Biochemist: The target is the Neisseria addiction module antidote protein, of the HigA family.

Target sequence: MKMHNPAHPGLVLKEYINGASITDIAKRLGVSRVALSRIVNAQSSITPEMAVRLSQLLNTSPDFWLNMQAGYDLWQIRQRKTFDIAPLFPEPPLSSMQTGARA

Starting minibinder: SDEEQAIFLSRRRDMLRDLKQFKKLVKRKGSVNATTIVTQFLIFLKHMAPHIPEKKVKEFADYLNDVAAKNDRVDLELFEEMESKLVSLTE

A model of the two together, with the target as the first chain:
Amino acid sequence: MKMHNPAHPGLVLKEYINGASITDIAKRLGVSRVALSRIVNAQSSITPEMAVRLSQLLNTSPDFWLNMQAGYDLWQIRQRKTFDIAPLFPEPPLSSMQTGARA
Amino acid sequence: SDEEQAIFLSRRRDMLRDLKQFKKLVKRKGSVNATTIVTQFLIFLKHMAPHIPEKKVKEFADYLNDVAAKNDRVDLELFEEMESKLVSLTE
Repeated sequence: MKMHNPAHPGLVLKEYINGASITDIAKRLGVSRVALSRIVNAQSSITPEMAVRLSQLLNTSPDFWLNMQAGYDLWQIRQRKTFDIAPLFPEPPLSSMQTGARA
Repeated sequence: SDEEQAIFLSRRRDMLRDLKQFKKLVKRKGSVNATTIVTQFLIFLKHMAPHIPEKKVKEFADYLNDVAAKNDRVDLELFEEMESKLVSLTE
């Protein structure tokens, strides 16, 4: 099976603003040029506040950016780390898990 | 109920707006990473699922996973197929 990792949402944002000045876009967003530059170069995450600002600029829902960031972050963690944490509440046996349990 | 209808209409409007912008990106790049596209469609489906028959939710989720298994990237033609199916589920 081919493995596909999601793109960093900053790289997706970079494509959306392609051809526009980073300085001009940052001014329109009300953020520093440095903050925007770090995001579009995949060096910083899109925060919930930034997701709201982007949604207004680009006519998306805030959830579009925020969910893309969350999906990327979760994929990154799953590739790099494992944890061994027992459930607080025991799950039912496998034969009945089809309704609730998921990886 | 009237409250559930309002929530449905708001979520559908947001989904359609986001799909429009995502399609513009696919057009500009020619194609986009399939995992990225499918992840967003699964999120759209999750938000709309309370308003869609469970069997159809599962069928579309299976379709989306199959798209990701068979394709590295999603071009405009495939995107429009995926879009059409999702929009049809929410009518």

Structural biologist: Every structure and binding outcome we discuss is a computed prediction, not a measurement.

Biochemist: Binder alanine 68 to histidine: keep or toss?

Structural biologist: Either; predicted binding is about the same, so alanine stays. In helix 3, alanine grazes target His4 and histidine rests against it, apparently to little effect.

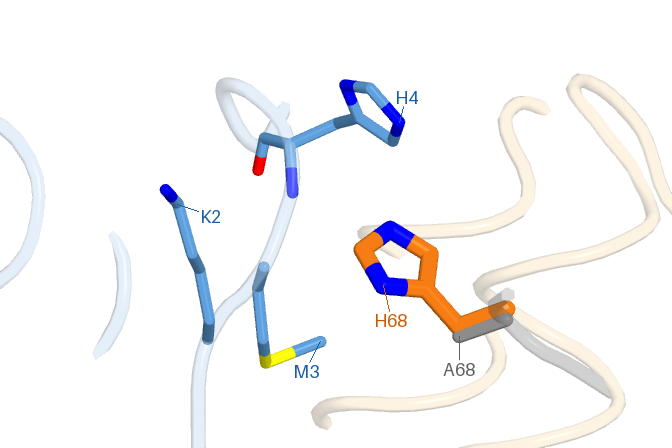
Alanine 68 to histidine beside target Lys2, Met3 and His4, with the old side chain gray, the new one orange and target residues blue. The close-ups each come from a single predicted structure, whose polar contacts are dashed; a bond that most other predictions lack is treated as absent in the text.

Biochemist: Does phenylalanine 22 to tryptophan leave affinity intact?

Structural biologist: Predicted affinity actually increases, making this the best design so far. In helix 1, phenylalanine touches target Phe64 and makes a backbone hydrogen bond to target Tyr16. Tryptophan loses that bond but spans target Val12, Phe64 and Met68, and may benefit from covering this hydrophobic patch.

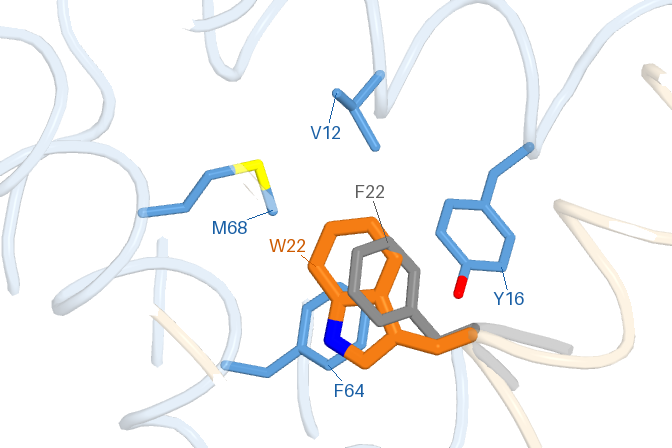
Phenylalanine 22 to tryptophan among target Val12, Tyr16, Phe64 and Met68.

Biochemist: How would you sort leucine 42 to phenylalanine: stronger, weaker or no change?

Structural biologist: Weaker, by prediction. Neither side chain holds a steady target contact from this helix 2 position, and the new contacts elsewhere don't explain the drop.

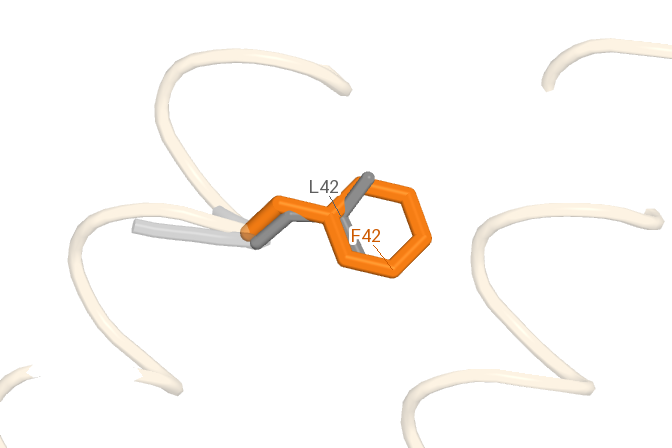
Leucine 42 to phenylalanine, with no target residue near enough to draw.

Biochemist: With aspartate 14 to glycine, arginine 28 to tyrosine and asparagine 33 to aspartate, is the binder stronger or weaker?

Structural biologist: Far weaker in the prediction, with no reliable placement on the target. Beforehand, binder Asp14 touches target Ser61, while binder Arg28 and Asn33 hydrogen-bond to the target backbone at Glu15 and Asn5. Glycine might also loosen helix 1, but the mutations' effects can't be separated.

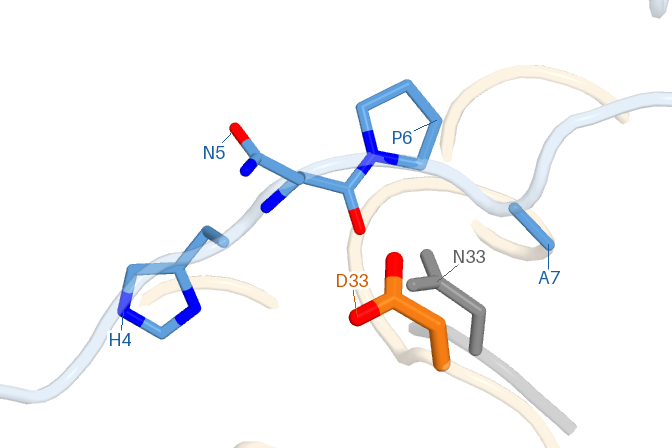
Asparagine 33 to aspartate, overlaid on the earlier pose near target His4, Asn5, Pro6 and Ala7.

Biochemist: Do arginine 17 to glutamine, aspartate 18 to tryptophan and threonine 36 to leucine bring a gain in affinity?

Structural biologist: No, predicted affinity falls sharply, and the binder's position becomes uncertain. Binder Asp18 normally hydrogen-bonds to both the side chain and backbone of target Ser61. Bulky tryptophan probably can't reproduce that, though the other mutations may contribute.

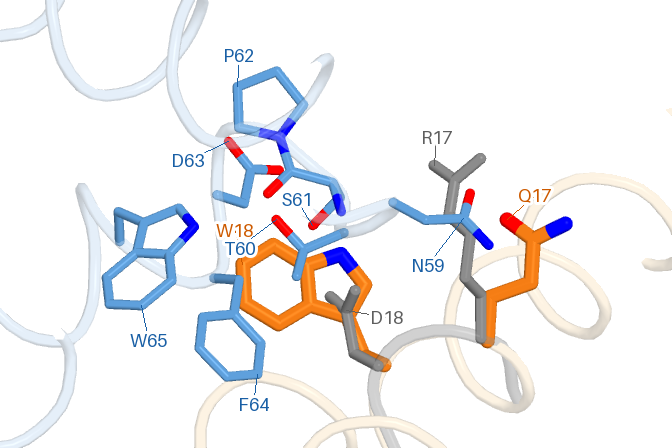
Aspartate 18 to tryptophan and arginine 17 to glutamine, overlaid on the earlier pose along target Asn59 to Trp65.

Biochemist: Can arginine 17 to leucine be regarded as beneficial?

Structural biologist: No, it is predicted to be detrimental. Both helix 1 residues lie against target Asn59 and Thr60, so the contacts give no clear reason. Perhaps this polar loop suits arginine better.

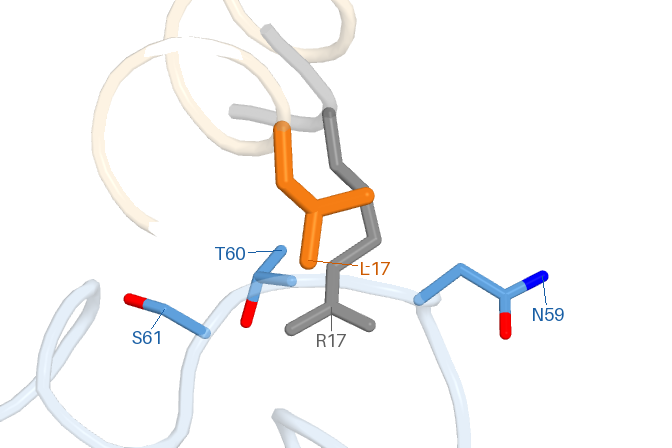
Arginine 17 to leucine beside target Asn59, Thr60 and Ser61.

Biochemist: Arginine 28 to proline: keep or toss?

Structural biologist: Toss; modelled binding worsens. The hydrogen bond to the backbone of target Glu15 disappears, and binder Asp14, Gln21 and Trp22 lose contacts too. Proline lacks a backbone amide hydrogen and may distort helix 1.

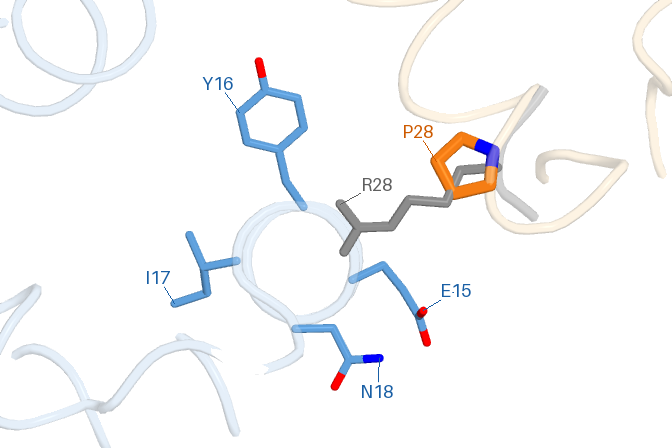
Arginine 28 to proline near target Glu15, Tyr16, Ile17 and Asn18.

Biochemist: Does affinity survive arginine 17 to leucine, leucine 25 to isoleucine and asparagine 33 to leucine?

Structural biologist: No, computed affinity drops. The binder shifts, its residue 25 keeps target Tyr16 but loses Glu15, and its loop residue 33 lets go of target Asn5, Pro6 and Ala7. The mutation at 17 is unfavorable alone, so the others' share is unclear.

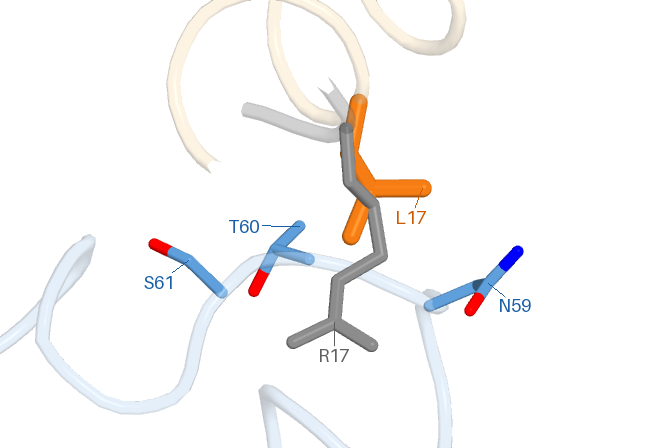
Arginine 17 to leucine in the combined mutant, with target Asn59, Thr60 and Ser61.

Biochemist: Which bin for tryptophan 22 to methionine: stronger, weaker or no change?

Structural biologist: A stronger predicted binder, and now the best design so far. Methionine keeps only target Phe64 from tryptophan's patch, but binder Thr36 now reaches target Val12, and binder Gln40 regains target Phe64. A flexible side chain may let helix 2 settle closer. Since tryptophan also beats phenylalanine, size alone can't explain the order.

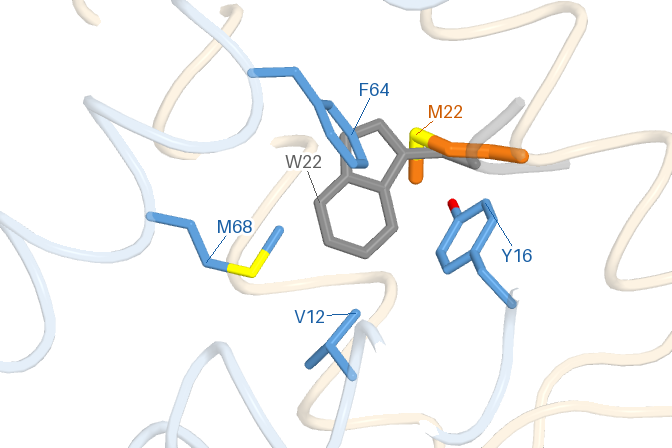
Tryptophan 22 to methionine among target Val12, Tyr16, Phe64 and Met68.

Biochemist: Would threonine 36 to leucine, leucine 42 to phenylalanine and phenylalanine 44 to leucine make it stronger or weaker?

Structural biologist: Stronger, the prediction says, and all three helix 2 mutations carry forward. Binder Leu36 extends threonine's contact with target Val12 to Leu11 and Glu15. Binder Phe42 reaches target Lys2 and Met3, where leucine has no lasting contact, and binder Leu44 firms up a glancing touch on target Phe64. Better hydrophobic packing is plausible, but the credit belongs to the set, since Phe42 alone is unfavorable in the earlier background.

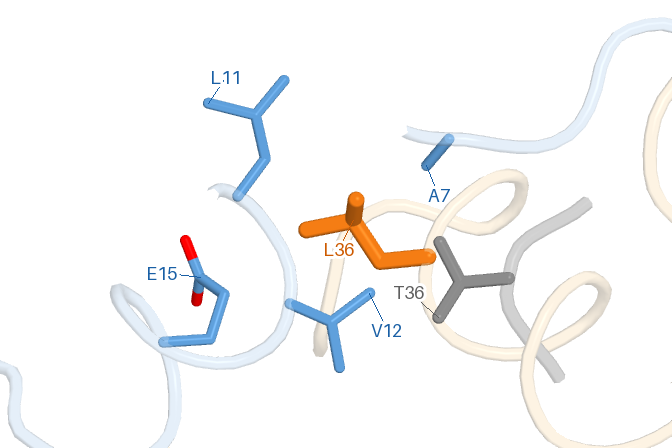
Threonine 36 to leucine beside target Ala7, Leu11, Val12 and Glu15.

Biochemist: Is there an affinity gain from arginine 17 to threonine, aspartate 18 to threonine and leucine 36 to lysine?

Structural biologist: No, expected affinity is greatly reduced. Binder Thr17 only brushes target Asn59, and binder Thr18 bonds to the backbone of target Ser61 but loses its side chain. Binder Lys36 gains a salt bridge to target Glu15, yet puts charge beside target Leu11 and Val12, which may be costly.

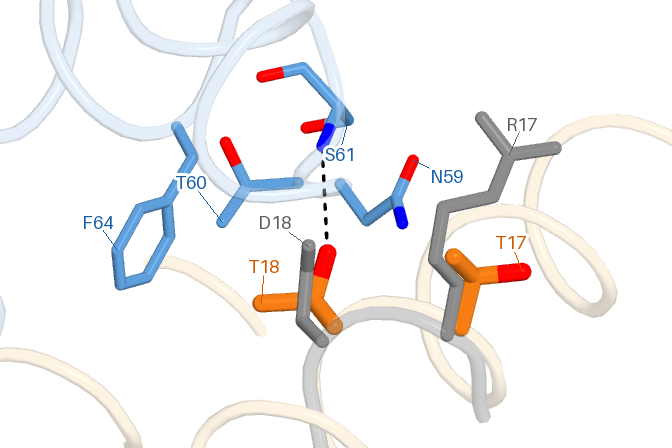
Aspartate 18 and arginine 17, each to threonine, near target Asn59, Thr60, Ser61 and Phe64.

Biochemist: Does glutamine 40 to asparagine help engage the target?

Structural biologist: No, it harms predicted binding. The shorter helix 2 side chain keeps the hydrogen bond to target Tyr16 and the contact with Phe64, but loses target Val12. Glutamine's extra reach seems to matter.

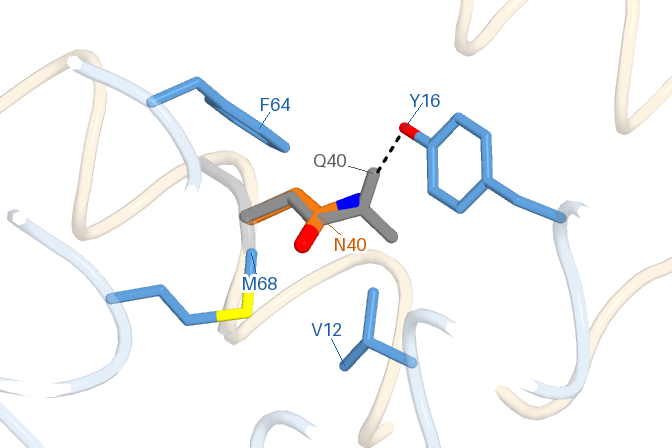
Glutamine 40 to asparagine among target Val12, Tyr16, Phe64 and Met68.

Biochemist: Aspartate 18 to threonine, lysine 29 to threonine and threonine 39 to proline: keep or toss?

Structural biologist: Toss; predicted binding is far worse. Binder residue 18 loses its hydrogen bonds to target Ser61, residue 29 its salt bridge to target Glu15, and residue 39 its bond to the backbone of target Ala7. Proline may also bend helix 2, so no single cause stands out.

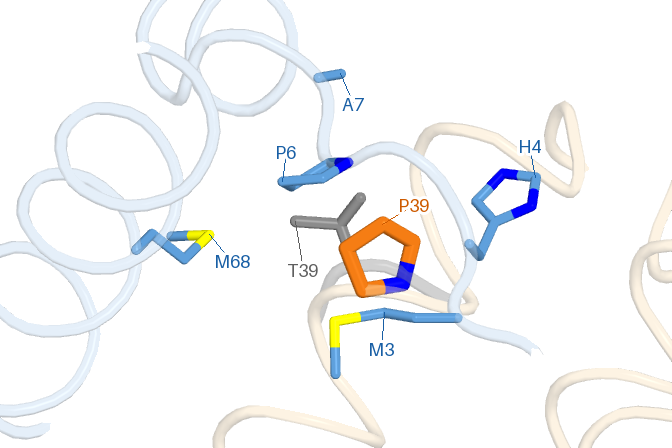
Threonine 39 to proline near target Met3, Pro6, Ala7 and Met68.

Biochemist: Do lysine 29 to asparagine, threonine 35 to leucine and isoleucine 43 to alanine leave affinity intact?

Structural biologist: Modelled affinity actually rises, giving the best design so far. Binder Asn29 trades the salt bridge with target Glu15 for a hydrogen bond. Binder Leu35 nestles against target Met3 and Ala7, where threonine only skims the surface. Binder Ala43 gives up target Met68, which binder Gln40 picks up, and adds a backbone hydrogen bond to target Asn67. Together they may seat helix 2 more snugly.

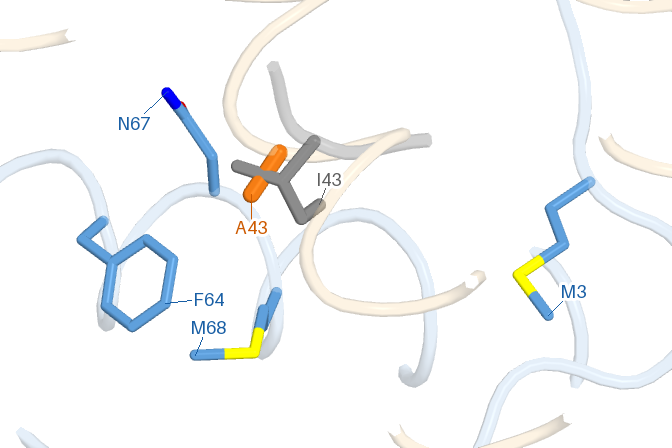
Isoleucine 43 to alanine near target Met3, Phe64, Asn67 and Met68.

Biochemist: Sort leucine 35 to threonine, histidine 47 to isoleucine and lysine 58 to glutamate: stronger, weaker or no change?

Structural biologist: No real predicted change, so none is kept. Binder residue 35 loosens its packing and residue 47 loses its hydrogen bond to target Asp63, while Glu58 in binder helix 3 gains one to the backbone of target Met1. These effects may cancel.

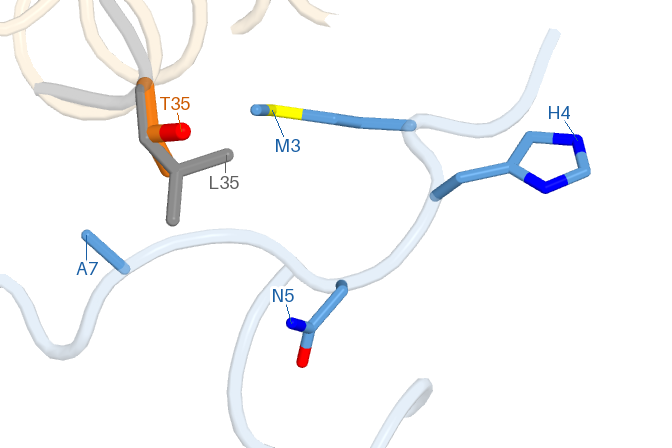
Leucine 35 to threonine beside target Met3, His4, Asn5 and Ala7.

Biochemist: Would lysine 46 to glutamate give a stronger or weaker binder?

Structural biologist: Neither; predicted binding is comparable, and lysine stays. Both lean on target Asn67 from helix 2, suggesting that charge matters little here, although binder His47 loses its hydrogen bond to target Asp63.

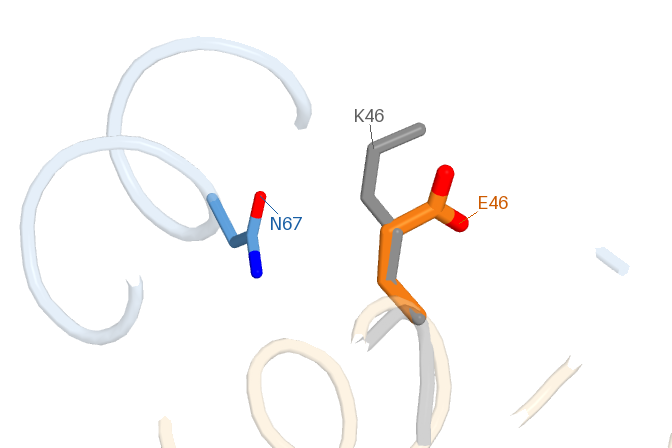
Lysine 46 to glutamate beside target Asn67.

Biochemist: Which design comes out best overall?

Structural biologist: The one carrying Met22, Asn29, Leu35, Leu36, Phe42, Ala43 and Leu44. Its predicted binding is far better than the starting design's, with a confidently modelled interface.

Its sequence: SDEEQAIFLSRRRDMLRDLKQMKKLVKRNGSVNALLIVTQFFALLKHMAPHIPEKKVKEFADYLNDVAAKNDRVDLELFEEMESKLVSLTE

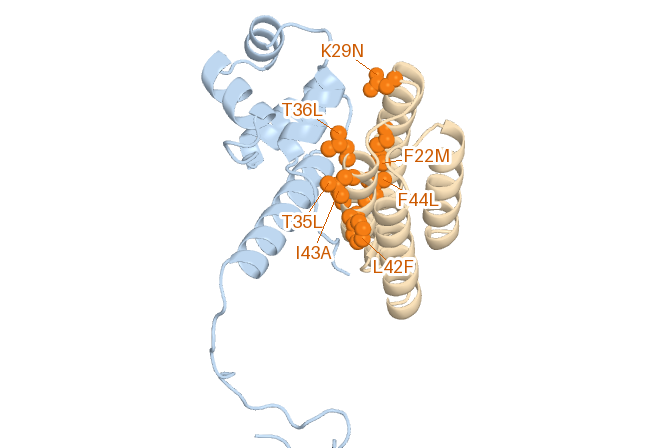
The final complex, with the target pale blue, the binder pale orange and side chains that differ from the start as orange spheres.

Biochemist: So what does this target want from a binder?

Structural biologist: The predictions favor hydrophobic packing edged by hydrogen bonds, mainly from helices 1 and 2. Binder Met22, Leu36 and Leu44 cover the patch around target Val12 and Phe64, alongside a glutamine at 40 long enough to reach target Val12 while bonding to Tyr16. Binder Leu35 and Phe42 cover target Met3, and a small residue at 43 fits beside target Asn67, though most of these choices are supported only in combination.

On the polar edges, they favor binder Arg17 by target Asn59, Asp18 bonding to target Ser61, Arg28 and Asn29 bonding to target Glu15, and Thr39 bonding to target Ala7. They disfavor leucine at binder position 17, shortening 40, prolines in the contacting helices, and combinations that replace Asp18 or Asn33.